Shaping a minibinder for a bacterial oxidized purine nucleoside triphosphate hydrolase

A tryptophan on a loop is the most distinctive residue of this site on the target, a bacterial oxidized purine nucleoside triphosphate hydrolase. The site also holds several phenylalanines, glycines and charged residues. Nothing here was made or assayed, so every structure and binding effect is a computed prediction.

Target sequence: MMTLQDIDWEHWTPVEDATLLFVIRGGRILLIHKKRGFGAGKINGPGGRIEPGETPEECALREVEEELRIRPLNVDYAGLLQFQFVDGFSIRGHVYRAADFEGTPVETDEAIPLWCETDALPFERMWADDPVWFPHLLAGRRFSGRFIFEGERMVEYRVVEEEEEFECET

Starting binder, 65 residues: MLVEFLIKKYNFTEEQAEIFRENYPEFEEYWRKRHGIGVPLDELEELPEEERGIIVGAFKFFYLR

In silico complex, binder last:
Amino acid sequence: MMTLQDIDWEHWTPVEDATLLFVIRGGRILLIHKKRGFGAGKINGPGGRIEPGETPEECALREVEEELRIRPLNVDYAGLLQFQFVDGFSIRGHVYRAADFEGTPVETDEAIPLWCETDALPFERMWADDPVWFPHLLAGRRFSGRFIFEGERMVEYRVVEEEEEFECET
Amino acid sequence: MLVEFLIKKYNFTEEQAEIFRENYPEFEEYWRKRHGIGVPLDELEELPEEERGIIVGAFKFFYLR
């Protein structure tokens, strides 16, 4: 059985690299209902895979414009998520938050915008890991998370805030 | 055939196996651009299990969630 301790996280290299960006303003957070492709059928943050030649921040901004037709403002790096699947797939998520934006979110071919209250998030329709790291995101604290998944089942995880280090286990 | 393989080996539903068959060409093009080499659908069953697991796992992550 794969565990967090079986992974050399210091030299971990993901198969895929992706971003998420959350506009959080006035006790609300902008999420999406994904219509097709990555995350279809779930409520998610705007984001997607990093393209060649892009920085993570450039990707996060491009994906939000493509999915919602807005331009995020006051963007800060929020945290890092490392997902290792027992089937061998892996993905790194670079998480950003924005305090403001220009434009009006609109439905696109890829997504339907959803404003959610930060104290009433629809976690049952979101990815299984979101409840363990969203509190850090909403508190404005930088975080790092490491996850082992088997399909949609979260097998093991550890989330820490930036001033903490991941525990070494035996 | 592929559908039966996916259902048996990776516990796909019939619907998920059809989604896989329909969308794999687009996924393969992405995979080739991202990783330098694509794997044609008809060669997938013959890959080493570890390599196939990564590809099927990536597809499941991006298309079947």

The binder initially engages through two helices and its tail. On helix 2, Tyr30, Trp31, Arg34 and His35 face the target's Val15, Glu16 and Arg49. Helix 4 contributes Ile54, Ala58, Phe61 and Phe62 to a mostly nonpolar surface, and Arg65 rests on the target's Trp127. Each trial alters the incumbent, the best binder so far, and is compared with it.

Trial 1 combines Y30R and F62I, and predicted binding is reduced. The binder's Tyr30 hydrogen bonds to target Glu16, while its Phe62 lies against target Glu16, Phe38, Arg49, Phe89 and Ile91. The variant cannot be placed reliably. Losing either ring could be responsible, and both substitutions are dropped.

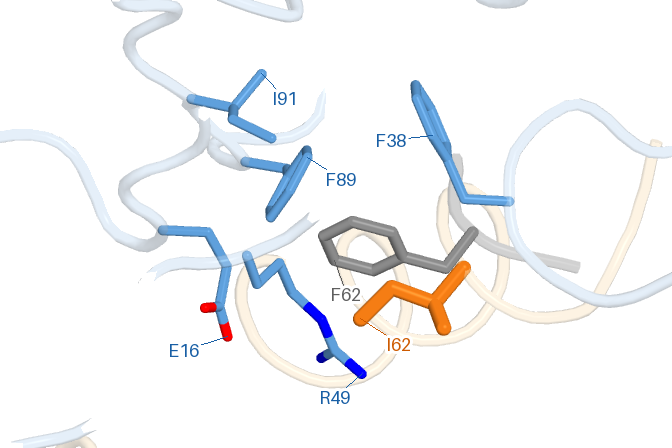
F62I near target Glu16, Phe38 and Phe89, with the old side chain gray, the new one orange and target residues blue. These views use one predicted model apiece and draw its polar contacts as dashes; only those that persist from model to model count as bonds in the text.

Trial 2, R34Q with E50D, is predicted to be neutral. Binder position 34 trades a salt bridge with target Glu16 for a hydrogen bond to the backbone of target Ile50, perhaps an even exchange. Binder position 50 makes no lasting contact either way. The incumbent stays.

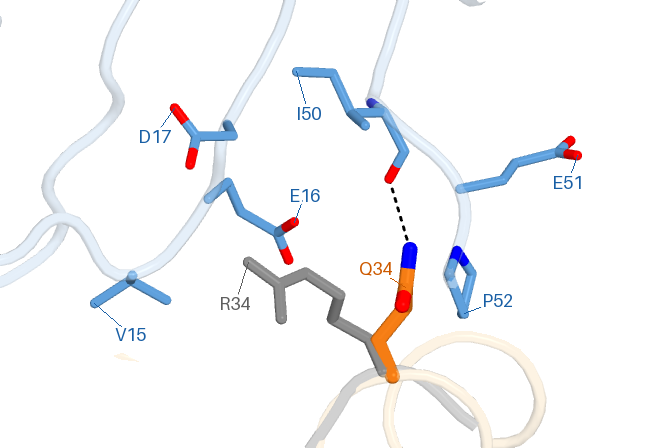
R34Q with target Glu16, Ile50 and Glu51.

In trial 3, A58P is predicted to be deleterious. The binder's Ala58 sits against target Phe89, and the proline variant has no dependable placement. Proline lacks the amide hydrogen a helix needs, so it probably distorts helix 4. Alanine is kept.

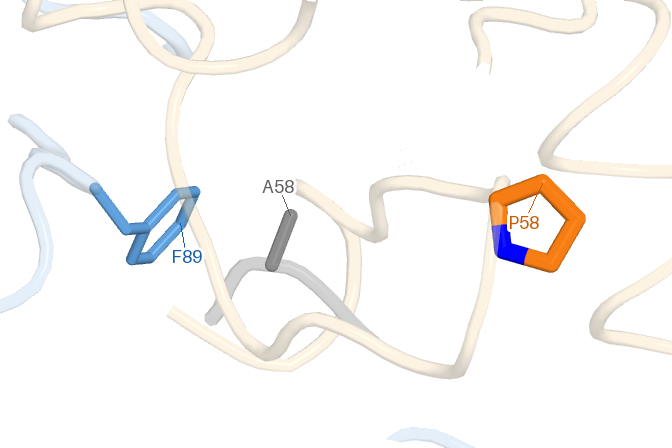
A58P beside target Phe89, with the variant laid onto the earlier pose.

With F61S in trial 4, predicted binding is reduced. The binder's Phe61 nestles among target Phe38, Phe85, Phe89, Ile91 and Trp127. A small polar serine presumably leaves that greasy hollow unfilled, and no convincing complex emerges. Phenylalanine stays.

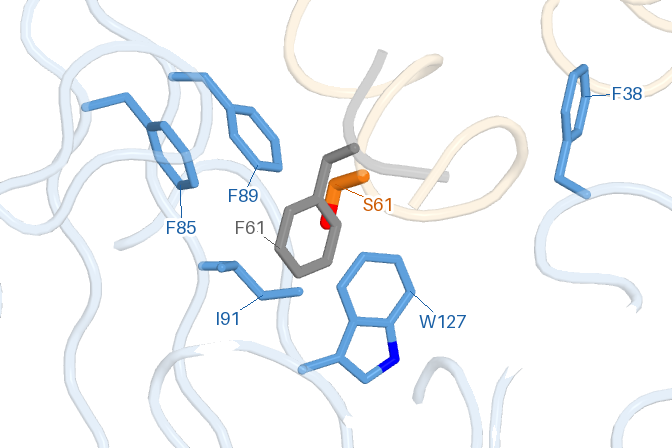
F61S among target Phe38, Phe85, Phe89, Ile91 and Trp127.

Trial 5 makes R65Y, and predicted binding is greatly improved. Arginine touched only target Trp127, whereas tyrosine keeps that contact and reaches target Gly151 and Glu152. A broad, rigid ring likely covers this surface better than a flexible charged chain. This variant becomes the incumbent.

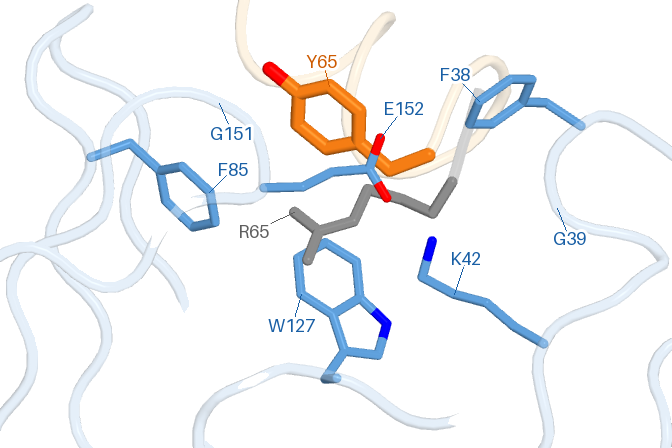
R65Y with target Trp127, Gly151 and Glu152.

Trial 6 pairs W31F with I54M and is predicted to be deleterious. Both binder positions still touch target Val15, but methionine loses the isoleucine's contact with target Gly88. New hydrogen bonds from binder Arg34 and His35 to the target backbone evidently do not compensate. The cost cannot be divided between the substitutions, and neither is kept.

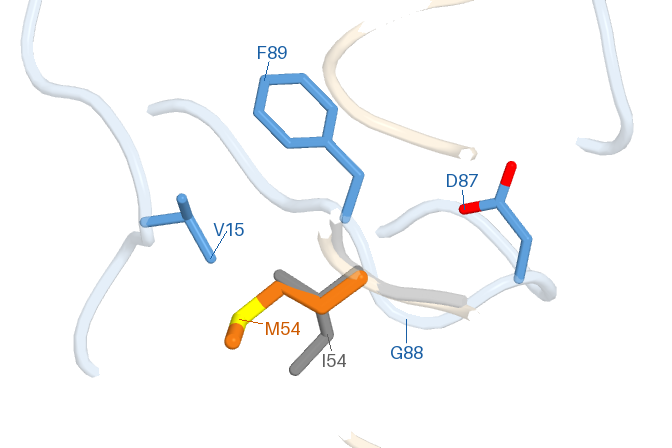
I54M near target Val15 and Gly88.

For L64F, trial 7, predicted binding is sharply reduced. The binder's Leu64 only grazes target Phe38, and the variant gains a backbone hydrogen bond to target Gly39. These contacts do not explain the loss. Leucine is retained.

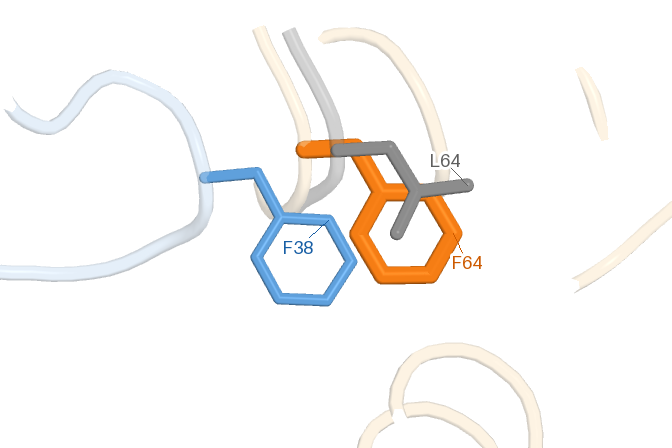
L64F next to target Phe38.

Trial 8 introduces G53L, and predicted binding is essentially unchanged. Leucine, like glycine, merely brushes target Asp87, which offers little to a hydrocarbon side chain. Elsewhere, binder Tyr30 and His35 lose hydrogen bonds to target Glu16, while binder Arg34 and His35 gain bonds to the target backbone. The incumbent stands.

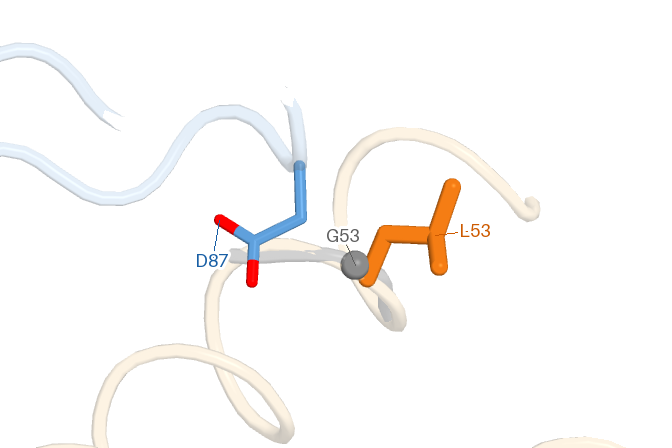
G53L beside target Asp87.

Together, I19V and I54M in trial 9 are predicted to be strongly deleterious. Binder position 19 has no persistent target contact before or after. Methionine this time preserves the contacts with target Val15 and Gly88, and binder Lys60 gains a salt bridge to target Asp87, so the contacts leave the result unexplained. I54M is common to two losing pairs, which is suggestive but does not isolate it. Both substitutions are discarded.

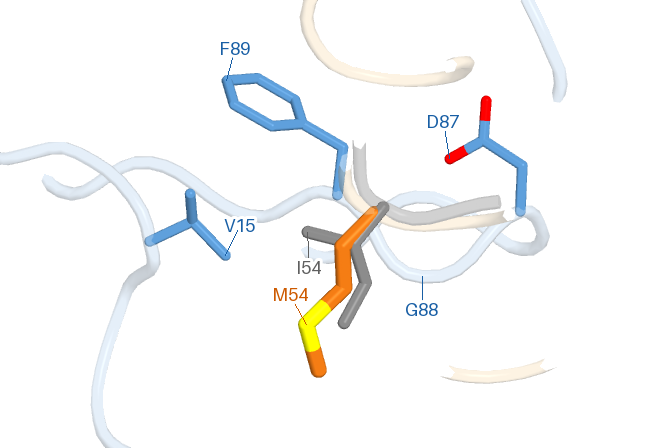
I54M with target Val15, Asp87, Gly88 and Phe89.

Trial 10 tests I54N alone, and predicted binding is greatly reduced. The binder's isoleucine fits against target Val15 and Gly88, and with asparagine the placement becomes uncertain. A polar amide seems a poor replacement for branched hydrocarbon on this nonpolar patch. Ile54 stays.

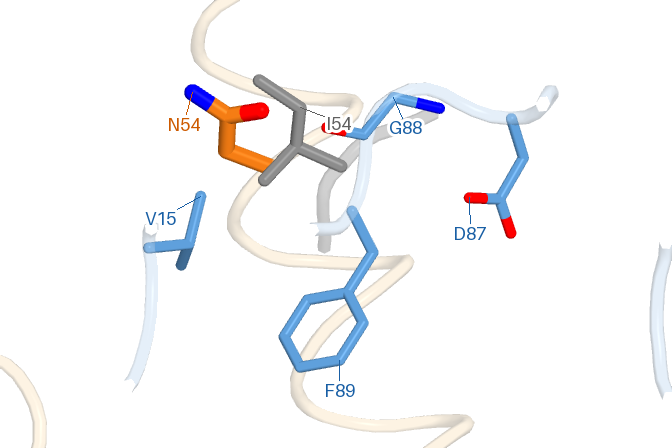
I54N near target Val15 and Gly88.

G57Q, in trial 11, is predicted to be highly deleterious. The binder's Gly57 makes only glancing contact with target Asp87 and Phe89, whereas glutamine presses against both and against target Phe85. Meanwhile, binder Phe62 loses target Phe89, and binder Tyr30 no longer packs against target Glu16. The added bulk may wedge the helix away from its seat. Glycine is kept.

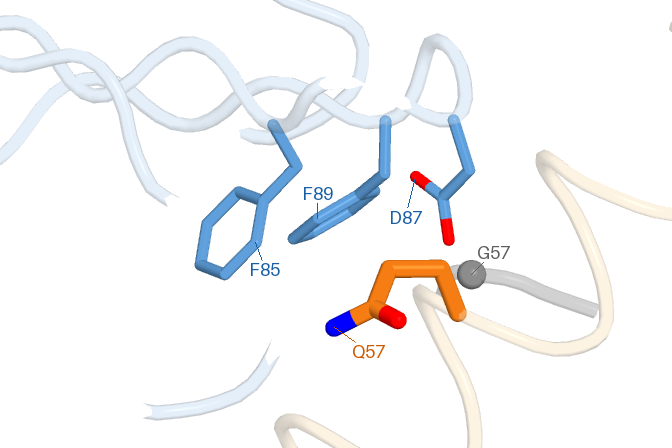
G57Q facing target Phe85, Asp87 and Phe89.

In trial 12, F61M leaves predicted binding much reduced. Methionine still meets target Phe85, Phe89 and Trp127, but touches target Phe38 in place of Ile91. Hydrogen bonds appear elsewhere, yet the variant is rejected. Taken with the serine result, this suggests that the hollow needs the shape of a flat ring as well as hydrophobicity.

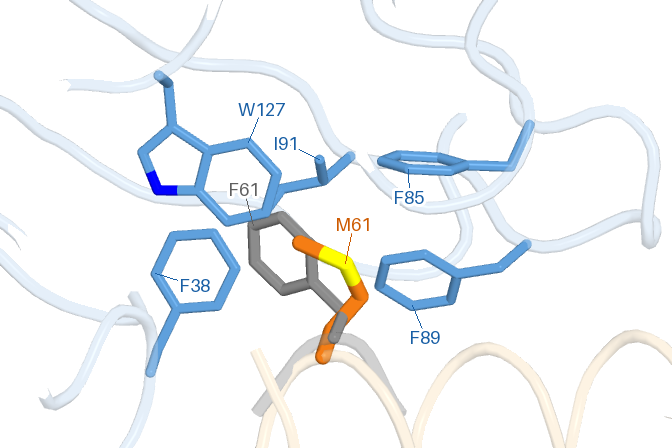
F61M among target Phe38, Phe85, Phe89, Ile91 and Trp127.

Trial 13, F62W, is also predicted to be strongly deleterious. In the incumbent, binder Phe62 touches target Glu16, Arg49 and Phe89. Tryptophan retains only Arg49, adding a backbone hydrogen bond there. The whole binder shifts, and its His35 loses its hold on target Val15 and Glu16. The larger ring probably does not fit the original space, and Phe62 remains.

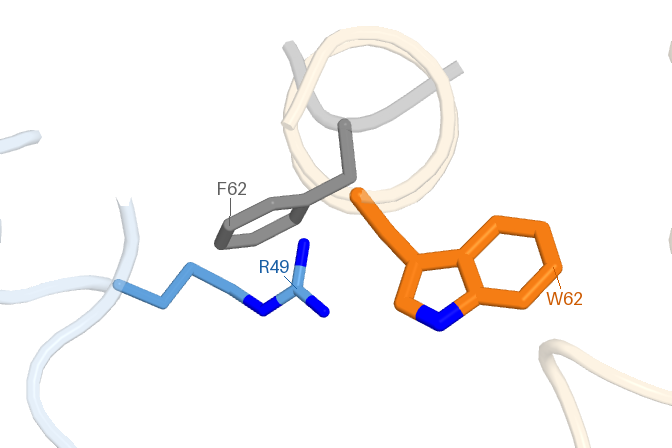
F62W beside target Arg49, with the old binder laid onto the new pose.

Trial 14 combines I19V and G53S, with predicted binding about unchanged. The binder's new serine hydrogen bonds to the backbone of target Asp87, which glycine only skimmed, and binder position 19 still has no regular partner. The new bond brings no net gain in this pairing, so the incumbent holds.

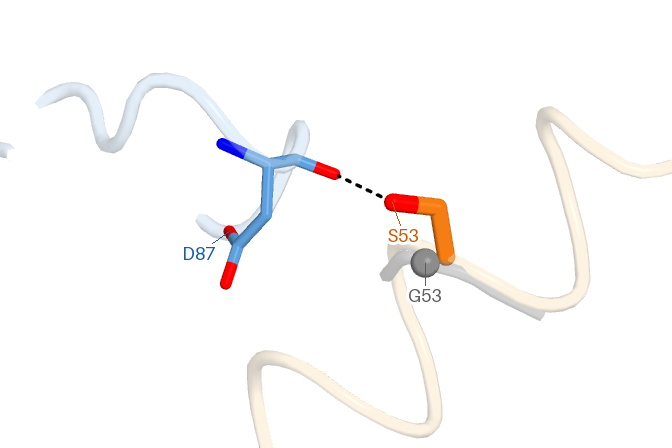
G53S next to target Asp87.

With Y63P and L64F in trial 15, predicted binding is severely reduced. The original residues lightly touch the target's loop around Phe38, while their replacements end up loosely near target Arg49 in a displaced pose. Binder Phe62 loses target Glu16 and Phe89. Proline may disturb the helix end, but L64F alone was already very costly in the predictions. Neither is carried forward.

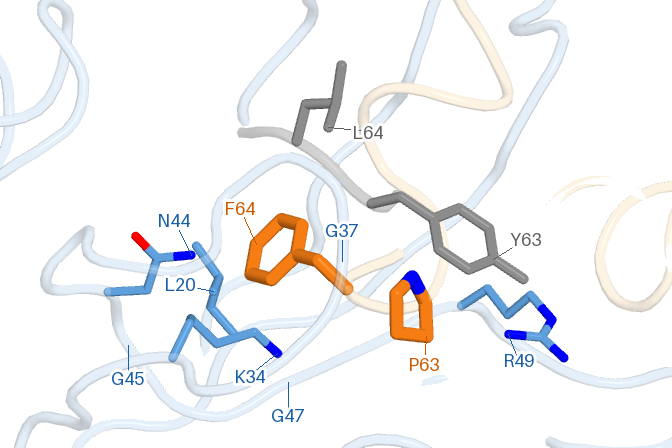
Y63P and L64F near target Lys34, Gly37 and Arg49, with the old binder laid onto the new pose.

Trial 16 makes A58V, which is predicted to be strongly deleterious. Where the binder's alanine met target Phe89, valine yields no trustworthy arrangement. Like proline, valine is bulkier and less suited to a helix, so crowding and helix strain are both plausible causes. Ala58 stays.

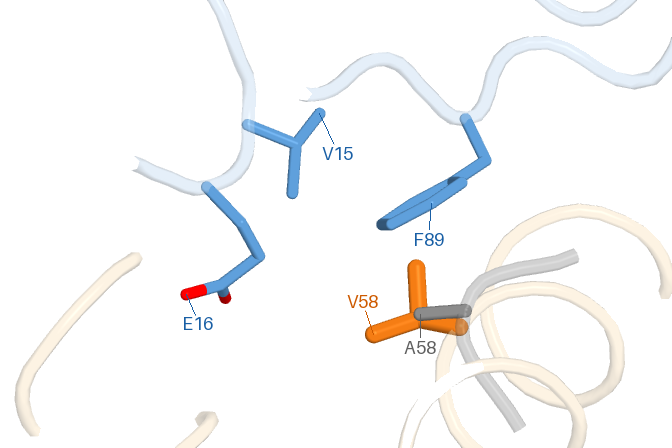
A58V with target Val15, Glu16 and Phe89.

Trial 17 brings Y30K together with G53S, and predicted binding is improved. Binder Ser53 again bonds to the backbone of target Asp87. Lysine gives up the tyrosine's hydrogen bond to target Glu16 and sits near target Arg49, a like charge that would ordinarily repel it. Binder Arg34 also approaches Arg49, and now packs against both it and Glu16. That repacking may help, but the contacts do not settle the cause, and neither substitution was tried alone. Both enter the new incumbent.

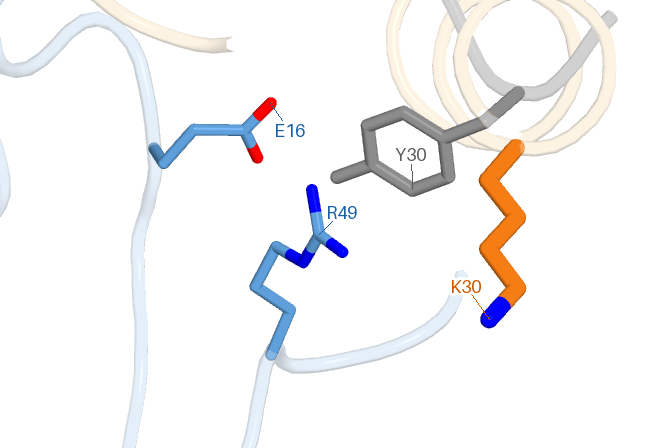
Y30K with target Glu16 and Arg49.

Y65L, trial 18, is predicted to be deleterious. Leucine keeps target Trp127 and Gly151, but loses the contact with target Glu152 and a backbone hydrogen bond to target Lys42 present in the incumbent. As with arginine, the likely shortfall is the lack of a broad ring. Tyrosine is retained.

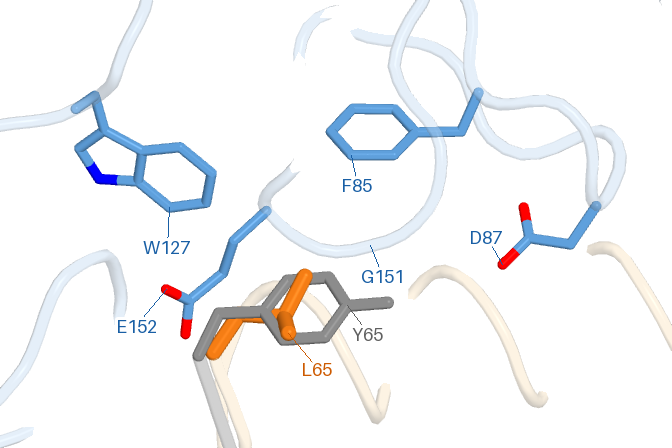
Y65L near target Trp127, Gly151 and Glu152.

In trial 19, I19F with F61E leaves predicted binding greatly reduced. Binder Ile19 now rests on target Phe38, and binder Phe61 occupies its usual hollow, but the variant has no reliable placement. Burying a carboxylate among aromatic rings would be costly, though I19F may contribute too. Both are dropped.

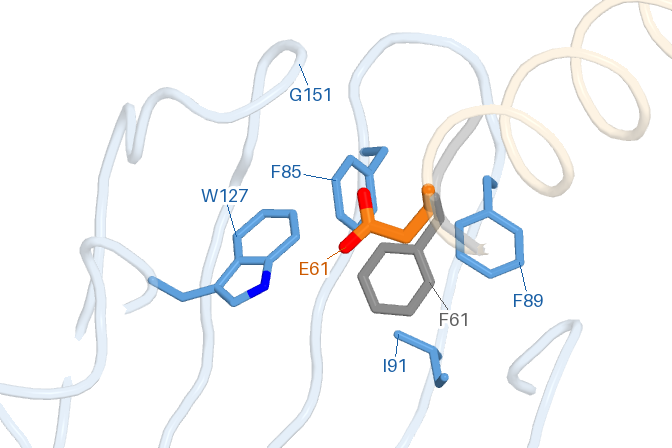
F61E among target Phe85, Phe89, Ile91 and Trp127, with the variant laid onto the earlier pose.

The best design overall is the incumbent from trial 17, carrying Y30K, G53S and R65Y. Its predicted binding is greatly improved over the start, and its interface is modelled with confidence.

Final binder: MLVEFLIKKYNFTEEQAEIFRENYPEFEEKWRKRHGIGVPLDELEELPEEERSIIVGAFKFFYLY

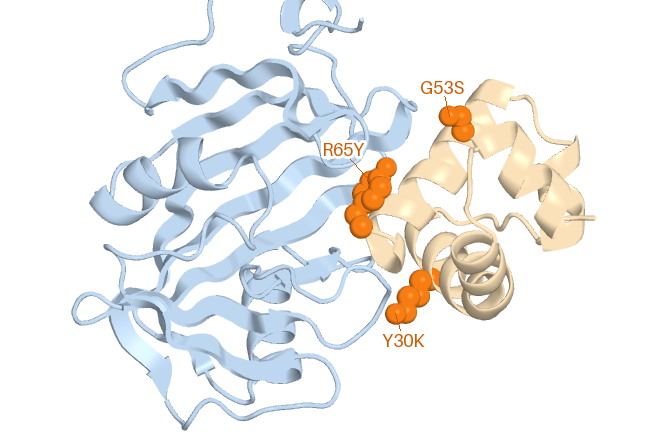
The final complex, with the target pale blue, the binder pale orange and side chains that differ from the start as orange spheres.

For this target, the predictions favor an aromatic core on a closely fitting helix. That means phenylalanine at binder position 61, against target Phe85, Phe89, Ile91 and Trp127, and another at 62, spanning target Glu16, Arg49 and Phe89. Tyrosine at binder position 65, covering target Trp127, Gly151 and Glu152, is the clearest single gain. Binder positions 57 and 58 do best as glycine and alanine beside target Phe89, and 54 as isoleucine against target Val15 and Gly88.

The polar rim looks more forgiving. Binder Arg34 and His35 engage target Glu16, although glutamine at 34 appears tolerable, and Lys30 with Ser53 is favored as a pair. The predictions argue against proline in helix 4, extra bulk at binder positions 57, 58, 62 and 64, and polar residues at 54 or 61. They also caution against trusting added contacts, since several variants gain hydrogen bonds and still fare worse.